Antibody Fv mutations against a bacterial DUF86 domain-containing protein

Target, a DUF86 domain-containing protein: MVFKRESIEDRLMKLDQALKVLEEYKSISWDKYQADIKIQWIIERGFIIIAEMVFDIGAHILSSIYREYCDEYEEIIKGVAGKQIISQNLAKGLEGFGGFRNVLIHEYVKLDAKKVYDALTAKLDILERFKKEIAEWVAKQG

Starting Fv: VH: EVQLVESGGGLVQPGGSLRLSCAASGFTISDGYQHWVRKAPGKGLEWVARIYADLKLIRYADSVKGRFTISADTSKNTAYLQMNSLRAEDTAVYYCSRDAYKGFRYMAYWGQGTLVTVSS VL: DIQMTQSPSSLSASVGDRVTITCRASQDIDYYFAWYQEKPGKAPKLLIYSASSLPSGVPSRFSGSRSGTDFTLTISSLQPEDFATYYCQQVDEVPYTFGQGTKVEIK

A model of the two together, with the target as the first chain:
């Protein structure tokens, strides 16, 4: 697999778009969130997109540059942190995000709306940091 | 309505400098790729540079790298091309352009262009 | 850099003719390919994106296709407003190179 800077940039654009949409809802009250299924779907879909971009970016870097192939999402995050592509603090802040993604996609019946709401109010800053650190890293690649 | 308006073209001597502006309306300039493309007299189109300002992602053609600087001012919704160490071969109509939406790499919108003439 | 070899460099045709323009990429660019139409005194106009997709407002007589690294623009029945110069472009990787252009002239 050949490293393609443009593939990372495409995913960063989708990540940026999804984060901007979620930011519009950051101040929503729990009462309004739990009462409106359309808002829940927007936020859930936004997090699915964000998770896919985060893990696809990480997996592409590890496989195309370092020939490392991860079986689990947490390995991807630890791998790119271990290569100093993202900071260790950022990697720590992303702990559990793979599990969150799995519930959204594969175990939706088990999805706790309060956990999605809490992620909306608490997790956007760490995801913005991931976007920023990857964008800075990719800008240095020729 | 999406609109791009270039300005700042003119006559300049070799070795001189010029700053082009691309004022945007109907969209936010910083959250997508902005491009500069040029067409020299009697020649085809040549891609020059691009910027995604919100992500600080910038690329240049080899022919202008080190001499040209692309930038954007989000508060003015305007992109710029600072052209230094100008050469006769930089003579062209310069267009700014952009994609239609994120993930769409194609230059869907174009300004009318601004003429840069580099001559002694 | 990816070279885009466009042919022919010019052609003469009559209204109603079927016109075909080709462009070959020097390496695989997947579907990251576009056609543009340029008329004198006007900015280029995006005609085909993703090798075969038409933007809103482009007449259905225009079509694009891909076979490996070979790309084709077809105008099924040439109209007076189609006399223009056509450029191919790859957007797979920077620099986003254009072909040299094909001028379509009235016969």
């Amino acid at each position: 697999m050949v490293f393609k800077r443009e593939s990372i940039e495409d995913r960063l654009m989708k990540l940026d778009q999804a984060l901007k949409v979620l930011e519009e809802y950051k101040s929503i009250s729990w009462d309004k969130y739990q009462a409106d299924i359309k808002i829940q779907w927007i936020i859930e879909r936004g997090f699915i997109i964000i998770a896919e971009m985060v893990f696809d970016i990480g997996a592409h870097i590890l496989s195309s540059i370092y020939r490392e192939y991860c079986d689990e999402y947490e390995e991807i995050i630890k791998g790119v942190a271990g290569k100093q592509i993202i900071s260790q603090n950022l990697a720590k802040g992303l702990e559990g995000f793979g599990g969150f993604r799995n519930v959204l996609i594969h175990e939706y019946v088990k999805l706790d709306a309060k956990k999605v709401y809490d992620a909306l109010t608490a997790k956007l800053d760490i995801l913005e940091r991931f976007k920023k650190e990857i964008a800075e890293w990719v800008a240095k690649q020729g | 309505e999406v609109q791009l308006v270039e300005s700042g073209g003119g006559l300049v001597q070799p070795g001189g400098s010029l700053r082009l502006s691309c004022a945007a309306s109907g969209f936010t300039i910083s959250d997508g790729y902005q491009h500069w493309v040029r067409k020299a007299p009697g020649k085809g189109l040549e891609w020059v540079a691009r910027i995604y300002a919100d992500l600080k992602l910038i690329r240049y053609a080899d022919s202008v790298k080190g001499r040209f600087t692309i930038s954007a001012d989000t508060s003015k919704n305007t992109a710029y091309l600072q052209m230094n160490s100008l050469r006769a071969e930089d003579t062209a109509v310069y267009y700014c352009s952009r994609d239609a939406y994120k993930g769409f790499r194609y230059m869907a919108y174009w300004g009318q262009g601004t003429l840069v003439t580099v001559s002694s | 850099d990816i070279q885009m070899t466009q042919s022919p460099s010019s052609l003469s045709a009559s209204v109603g003719d079927r016109v075909t323009i080709t462009c070959r990429a020097s390496q695989d660019i997947d579907y990251y390919f576009a056609w543009y139409q340029e008329k004198p005194g006007k900015a280029p106009k995006l005609l085909i994106y993703s090798a075969s997709s038409l933007p809103s407002g482009v007449p259905s007589r225009f079509s694009g296709s891909r076979s490996g690294t070979d790309f084709t623009l077809t105008i099924s029945s040439l109209q007076p407003e189609d006399f223009a110069t056509y450029y191919c472009q790859q957007v797979d990787e920077v620099p986003y190179t254009f072909g040299q252009g094909t001028k379509v002239e009235i016969k």

Every structure and outcome here reflects how a prediction model sees the interface, and none is a laboratory measurement.

The first candidate changes R to G at position H:59 (H: and L: mark the binder's heavy and light chains, each numbered sequentially; target residues have no prefix). The arginine forms a salt bridge with E6 and lies against R5, despite their shared positive charge. The modelled interaction gets weaker, so the starting design remains the running best. The glycine variant cannot be placed with confidence, but the E6 bridge plausibly outweighs any repulsion from R5.

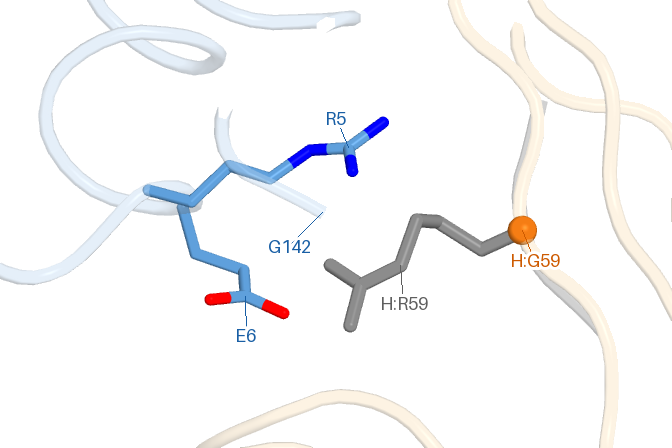
R to G at H:59 near R5, E6 and G142, with the old side chain gray, the new residue orange and target residues blue. Throughout, dashed lines are the polar contacts of just the one model drawn; the text goes by what most predictions agree on, which may be fewer bonds.

Next is K to T at position H:102, where the lysine rests against Q17. This strengthens the modelled interaction and becomes the running best. Threonine has no consistent target contact, while H:D31 gains a salt bridge with K20. The benefit may be indirect, through a shift in how the loops sit.

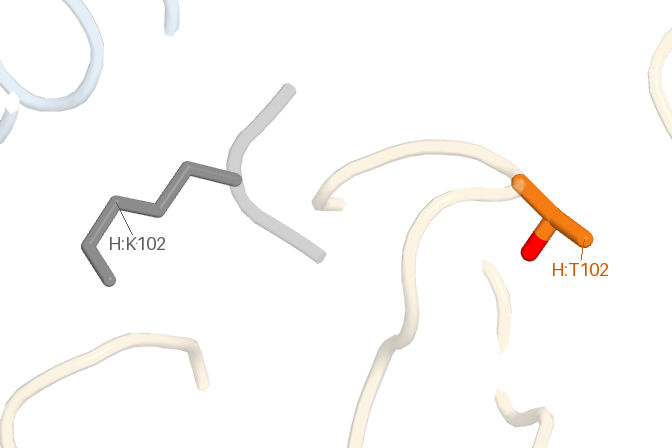
K to T at H:102, with the old binder overlaid on the new pose and no target residue close enough to draw.

D to G at position H:31 removes the aspartate that now pairs with K20. The modelled interaction is about the same, and aspartate stays. Glycine only grazes K20, and H:L55 picks up contact with M13. The salt bridge seems dispensable, which argues against it alone explaining the previous gain.

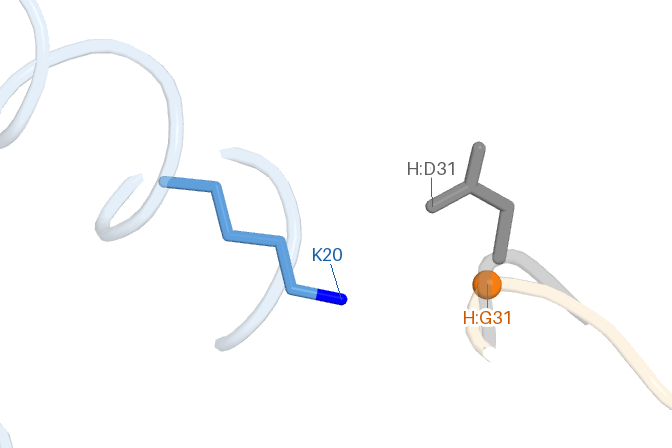
D to G at H:31, beside K20.

Another aspartate bridges to K20 while sitting near the like-charged D16, and it is changed from D to W at position H:54. The result is a weaker modelled interaction, and the mutation is dropped. Tryptophan leans on K20 but cannot pair with its charge. A large ring is probably a poor trade for a small polar group here.

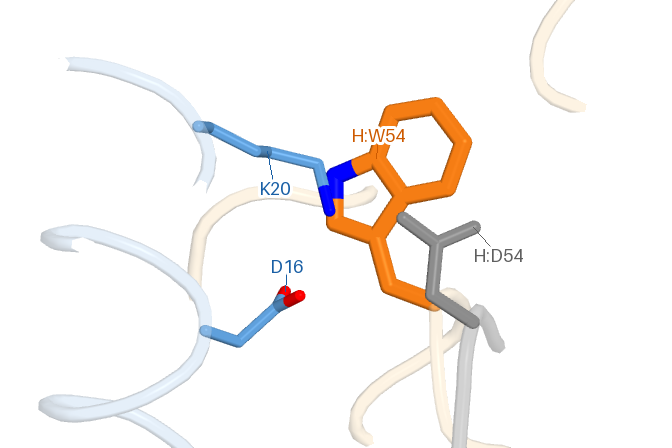
D to W at H:54, with D16 and K20.

On the light chain, Y to F at position L:32 takes the hydroxyl off a tyrosine with no stable target contact. Modelled strength holds level, leaving the running best as it is. Phenylalanine also finds no regular partner, and a new backbone hydrogen bond between H:D31 and Q17 brings no evident benefit.

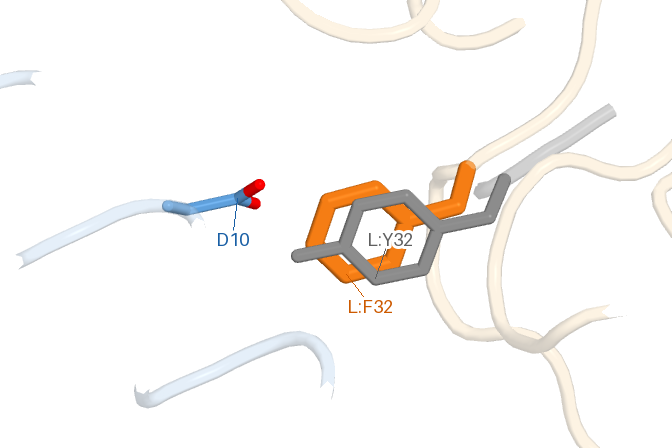
Y to F at L:32, with D10.

In the third heavy-chain loop, F to G at position H:104 removes a ring that lies across M13, K14 and Q17. The modelled interaction gets stronger, and glycine is carried forward. It only brushes M13; elsewhere H:D31 settles against K20 and H:R105 loses its contact with E6. These contacts do not readily explain the gain. Perhaps the ring crowds the target helix, or glycine lets the loop adopt a more suitable shape.

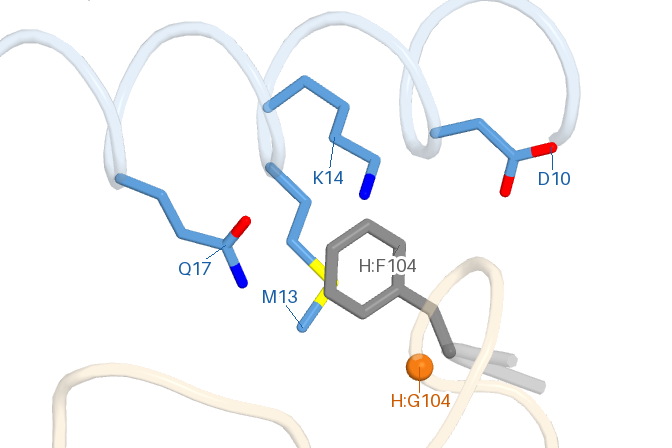
F to G at H:104, facing D10, M13, K14 and Q17.

The following candidate has Y to W at position H:33, replacing a tyrosine that touches M13. It takes over as the running best, with a stronger modelled interaction. Tryptophan lies against E9, which loses contact with H:L57 and gains a salt bridge to H:R59. The broader ring may support the glutamate in a position suited to that pairing.

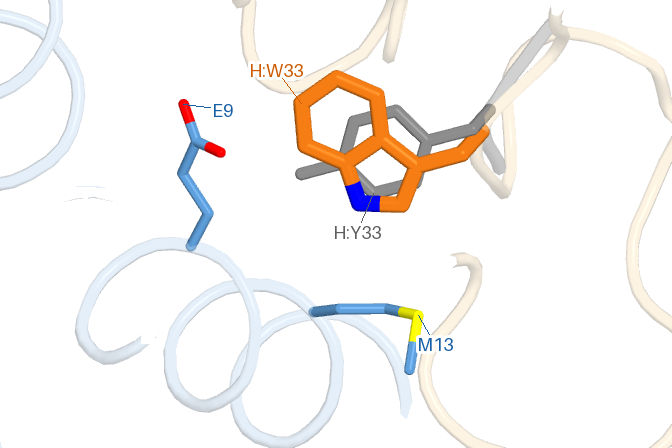
Y to W at H:33, with E9 and M13.

Y to R at position H:52 replaces a tyrosine that sits against M13 and D16 and hydrogen-bonds to the latter. The modelled interaction becomes much weaker, so tyrosine is retained. Arginine keeps the M13 contact and forms a salt bridge with D16, but it also brings positive charge close to K20. The bridge from H:D54 to K20 disappears, H:L55 trades L12 and D16 for A135, and H:W33 reaches M13. The new charge pair apparently cannot repay the disruption around it.

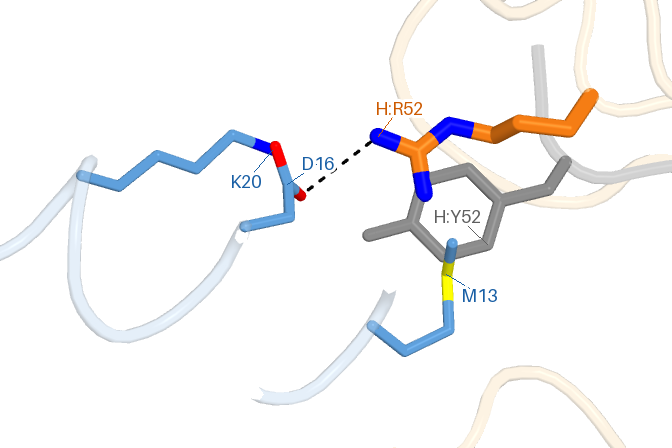
Y to R at H:52, among M13, D16 and K20.

With D to Y at position H:54, the aspartate near D16 and paired with K20 is again replaced. The modelled interaction weakens, and the running best stands. Tyrosine contacts D16 and hydrogen-bonds to E128. Meanwhile H:R105 regains E6, H:D31 comes near the like-charged D16, and H:R59 loses its bridge to E9. As with tryptophan, bulk seems to fit poorly at this position even when it makes contacts of its own.

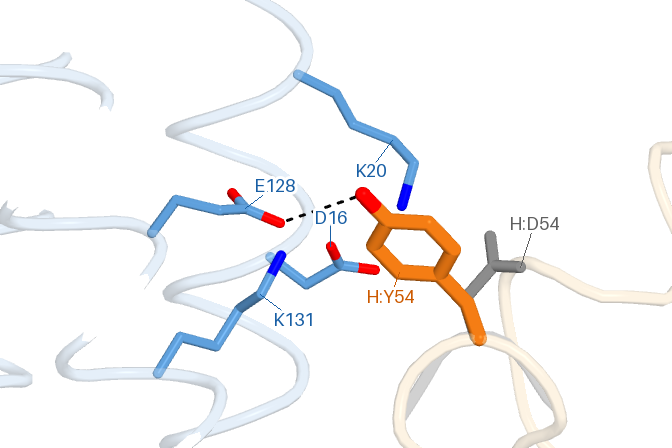
D to Y at H:54, with D16, K20, E128 and K131.

Y to D at position L:31 puts a charge where the tyrosine has no lasting target contact. There is no appreciable change in the modelled interaction, and the mutation is not kept. Aspartate is equally unengaged, suggesting that this position lies outside the working interface.

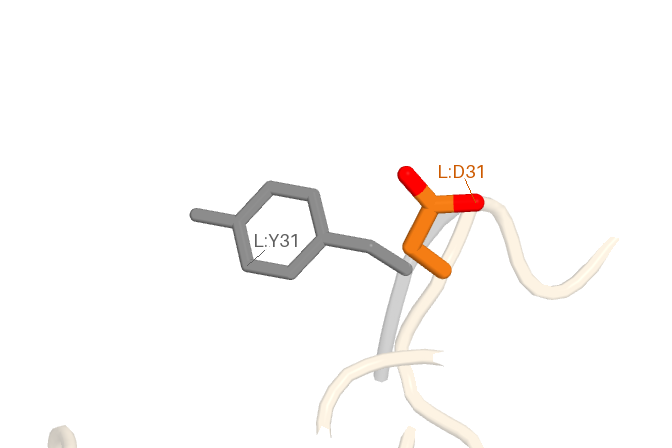
Y to D at L:31, with no target residue within drawing distance.

D to N at position H:54 neutralizes the side chain that bridges to K20 beside D16, while preserving its size. The modelled interaction comes out about equal, so aspartate remains. Asparagine gives up the salt bridge but replaces the like-charge approach to D16 with a hydrogen bond, and these effects may cancel. Taken with the aromatic variants, this suggests that compact size and polarity matter more than charge.

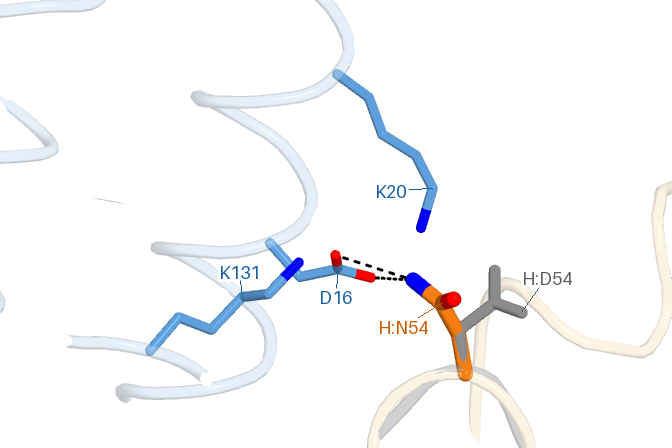
D to N at H:54, with D16, K20 and K131.

The arginine that forms a salt bridge with D10 is changed next, R to H at position H:105. The modelled interaction weakens sharply, and the candidate is set aside. Histidine makes a hydrogen bond to D10 instead. H:L55 loses D16, H:L57 moves from A139 to E9, and L:D92 adds a backbone hydrogen bond with K4. Shorter and mostly uncharged, histidine probably cannot anchor the loop to D10 as arginine does.

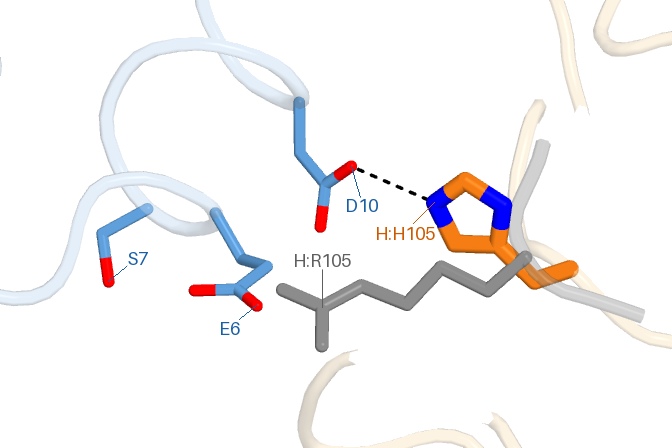
R to H at H:105, near E6, S7 and D10.

L to I at position H:57 moves the branch point of a side chain that contacts A139. This gives a weaker modelled interaction, and leucine stays. Isoleucine touches E9 instead, and H:L55 loses contact with D16. Although the two residues are similarly hydrophobic, leucine's shape may be better at reaching the target's C-terminal helix.

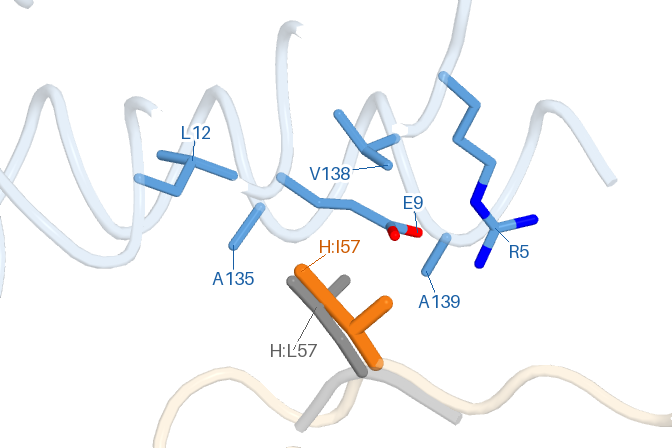
L to I at H:57, with R5, E9, L12, A135, V138 and A139.

W to M at position H:33 exchanges the ring lying against E9 for a flexible chain. The modelled interaction loses strength, so tryptophan is kept. Methionine contacts M13, as tyrosine does here, while H:L57 shifts from A139 to E9 and the bridge between H:R59 and E9 is lost. This supports the idea that tryptophan organizes its neighbours around E9.

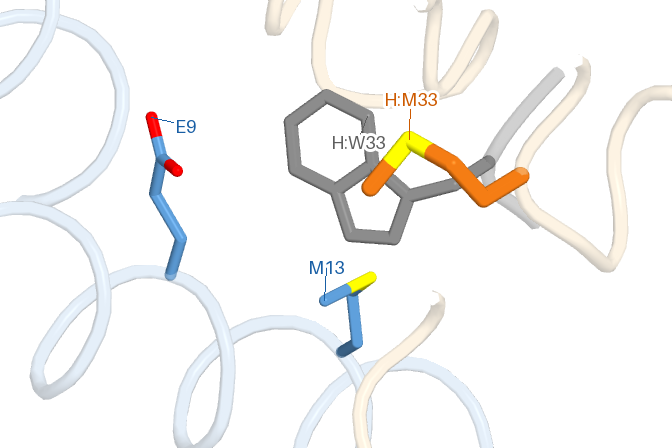
W to M at H:33, with E9 and M13.

In another candidate, the residue touching A139 goes from L to M at position H:57. The modelled interaction is weaker than that of the running best, which keeps its leucine. Methionine lies against E9 and L12. Both replacements at this position give up A139 and turn toward E9, so where the side chain points seems to count for more than hydrophobicity alone.

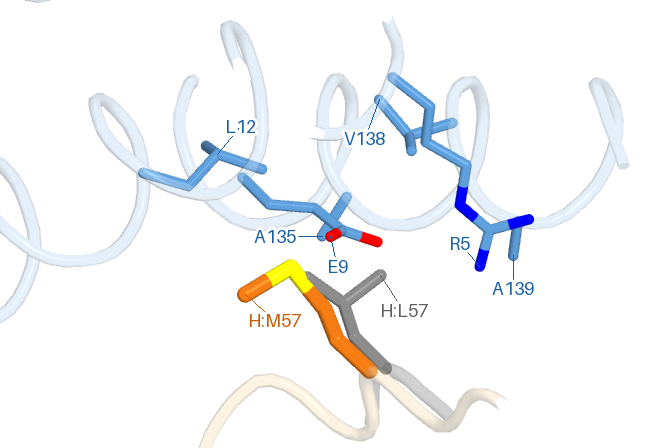
L to M at H:57, with R5, E9, L12, A135, V138 and A139.

D to T at position H:31 alters a residue that both rests on K20 and pairs with its charge. The modelled interaction is essentially unchanged, and the mutation is not adopted. Threonine still touches K20 without the salt bridge. As with glycine, the charge pair appears to add little, possibly because water competes for both partners.

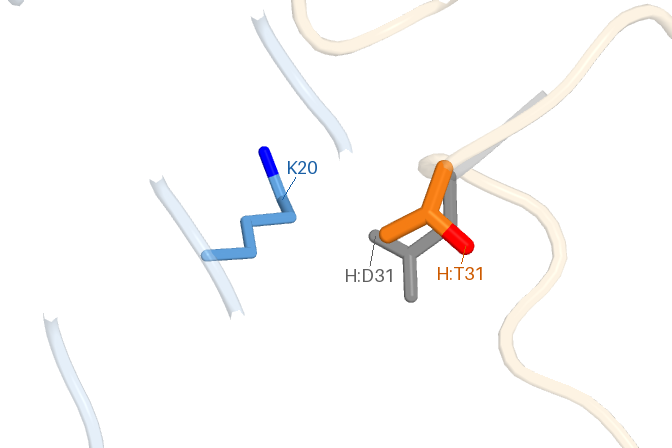
D to T at H:31, beside K20.

G to L at position H:103 adds a side chain where glycine makes only glancing contact with D10 and M13. The modelled interaction grows stronger, and leucine joins the running best. It lies against D10, which keeps its salt bridge with H:R105. Leucine may fill spare room and partly shield that pair from water.

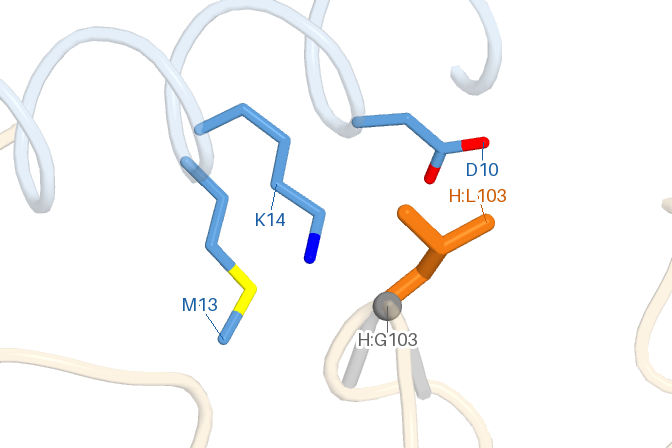
G to L at H:103, with D10, M13 and K14.

The best design overall carries K to T at H:102, F to G at H:104, Y to W at H:33 and G to L at H:103. Its modelled interaction is much stronger than the starting design's, and its interface is predicted with confidence.

Final Fv: VH: EVQLVESGGGLVQPGGSLRLSCAASGFTISDGWQHWVRKAPGKGLEWVARIYADLKLIRYADSVKGRFTISADTSKNTAYLQMNSLRAEDTAVYYCSRDAYTLGRYMAYWGQGTLVTVSS VL: DIQMTQSPSSLSASVGDRVTITCRASQDIDYYFAWYQEKPGKAPKLLIYSASSLPSGVPSRFSGSRSGTDFTLTISSLQPEDFATYYCQQVDEVPYTFGQGTKVEIK

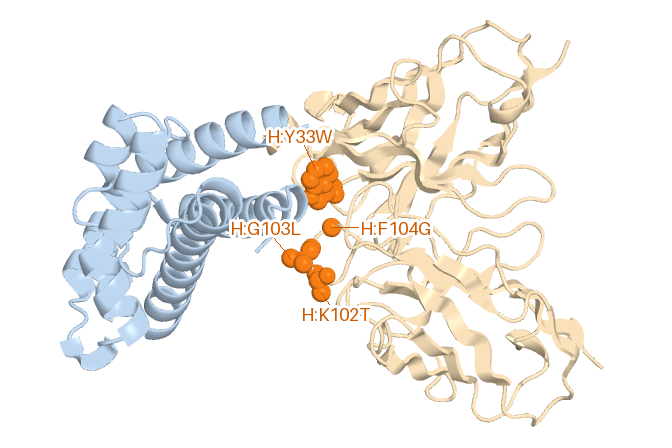
The final complex, with the target pale blue, the binder pale orange and side chains that differ from the start as orange spheres.

Against this target, the predictions favor arginines facing the acidic side of the N-terminal helix: H:R105 at D10, and H:R59 at E6 and E9. H:R50 also bridges to E9, L:D92 pairs with K4, and H:I58 and L:V94 make backbone hydrogen bonds with R5 and E6 respectively, though these positions are untested. Around the charge pairs, the preferred residues are tryptophan at H:33 against E9, tyrosine at H:52 across M13 and D16, and a small polar side chain at H:54. H:57 favors leucine, which in the final design reaches V138 and A139. The third heavy-chain loop does best with threonine at H:102, leucine at H:103 and glycine at H:104, while H:31, L:31 and L:32 tolerate the changes tried.

The predictions argue against giving up the arginines at H:59 or H:105, placing large rings at H:54 or phenylalanine at H:104, bringing positive charge near K20 from H:52, and treating other hydrophobic side chains as equivalent to H:W33 or H:L57.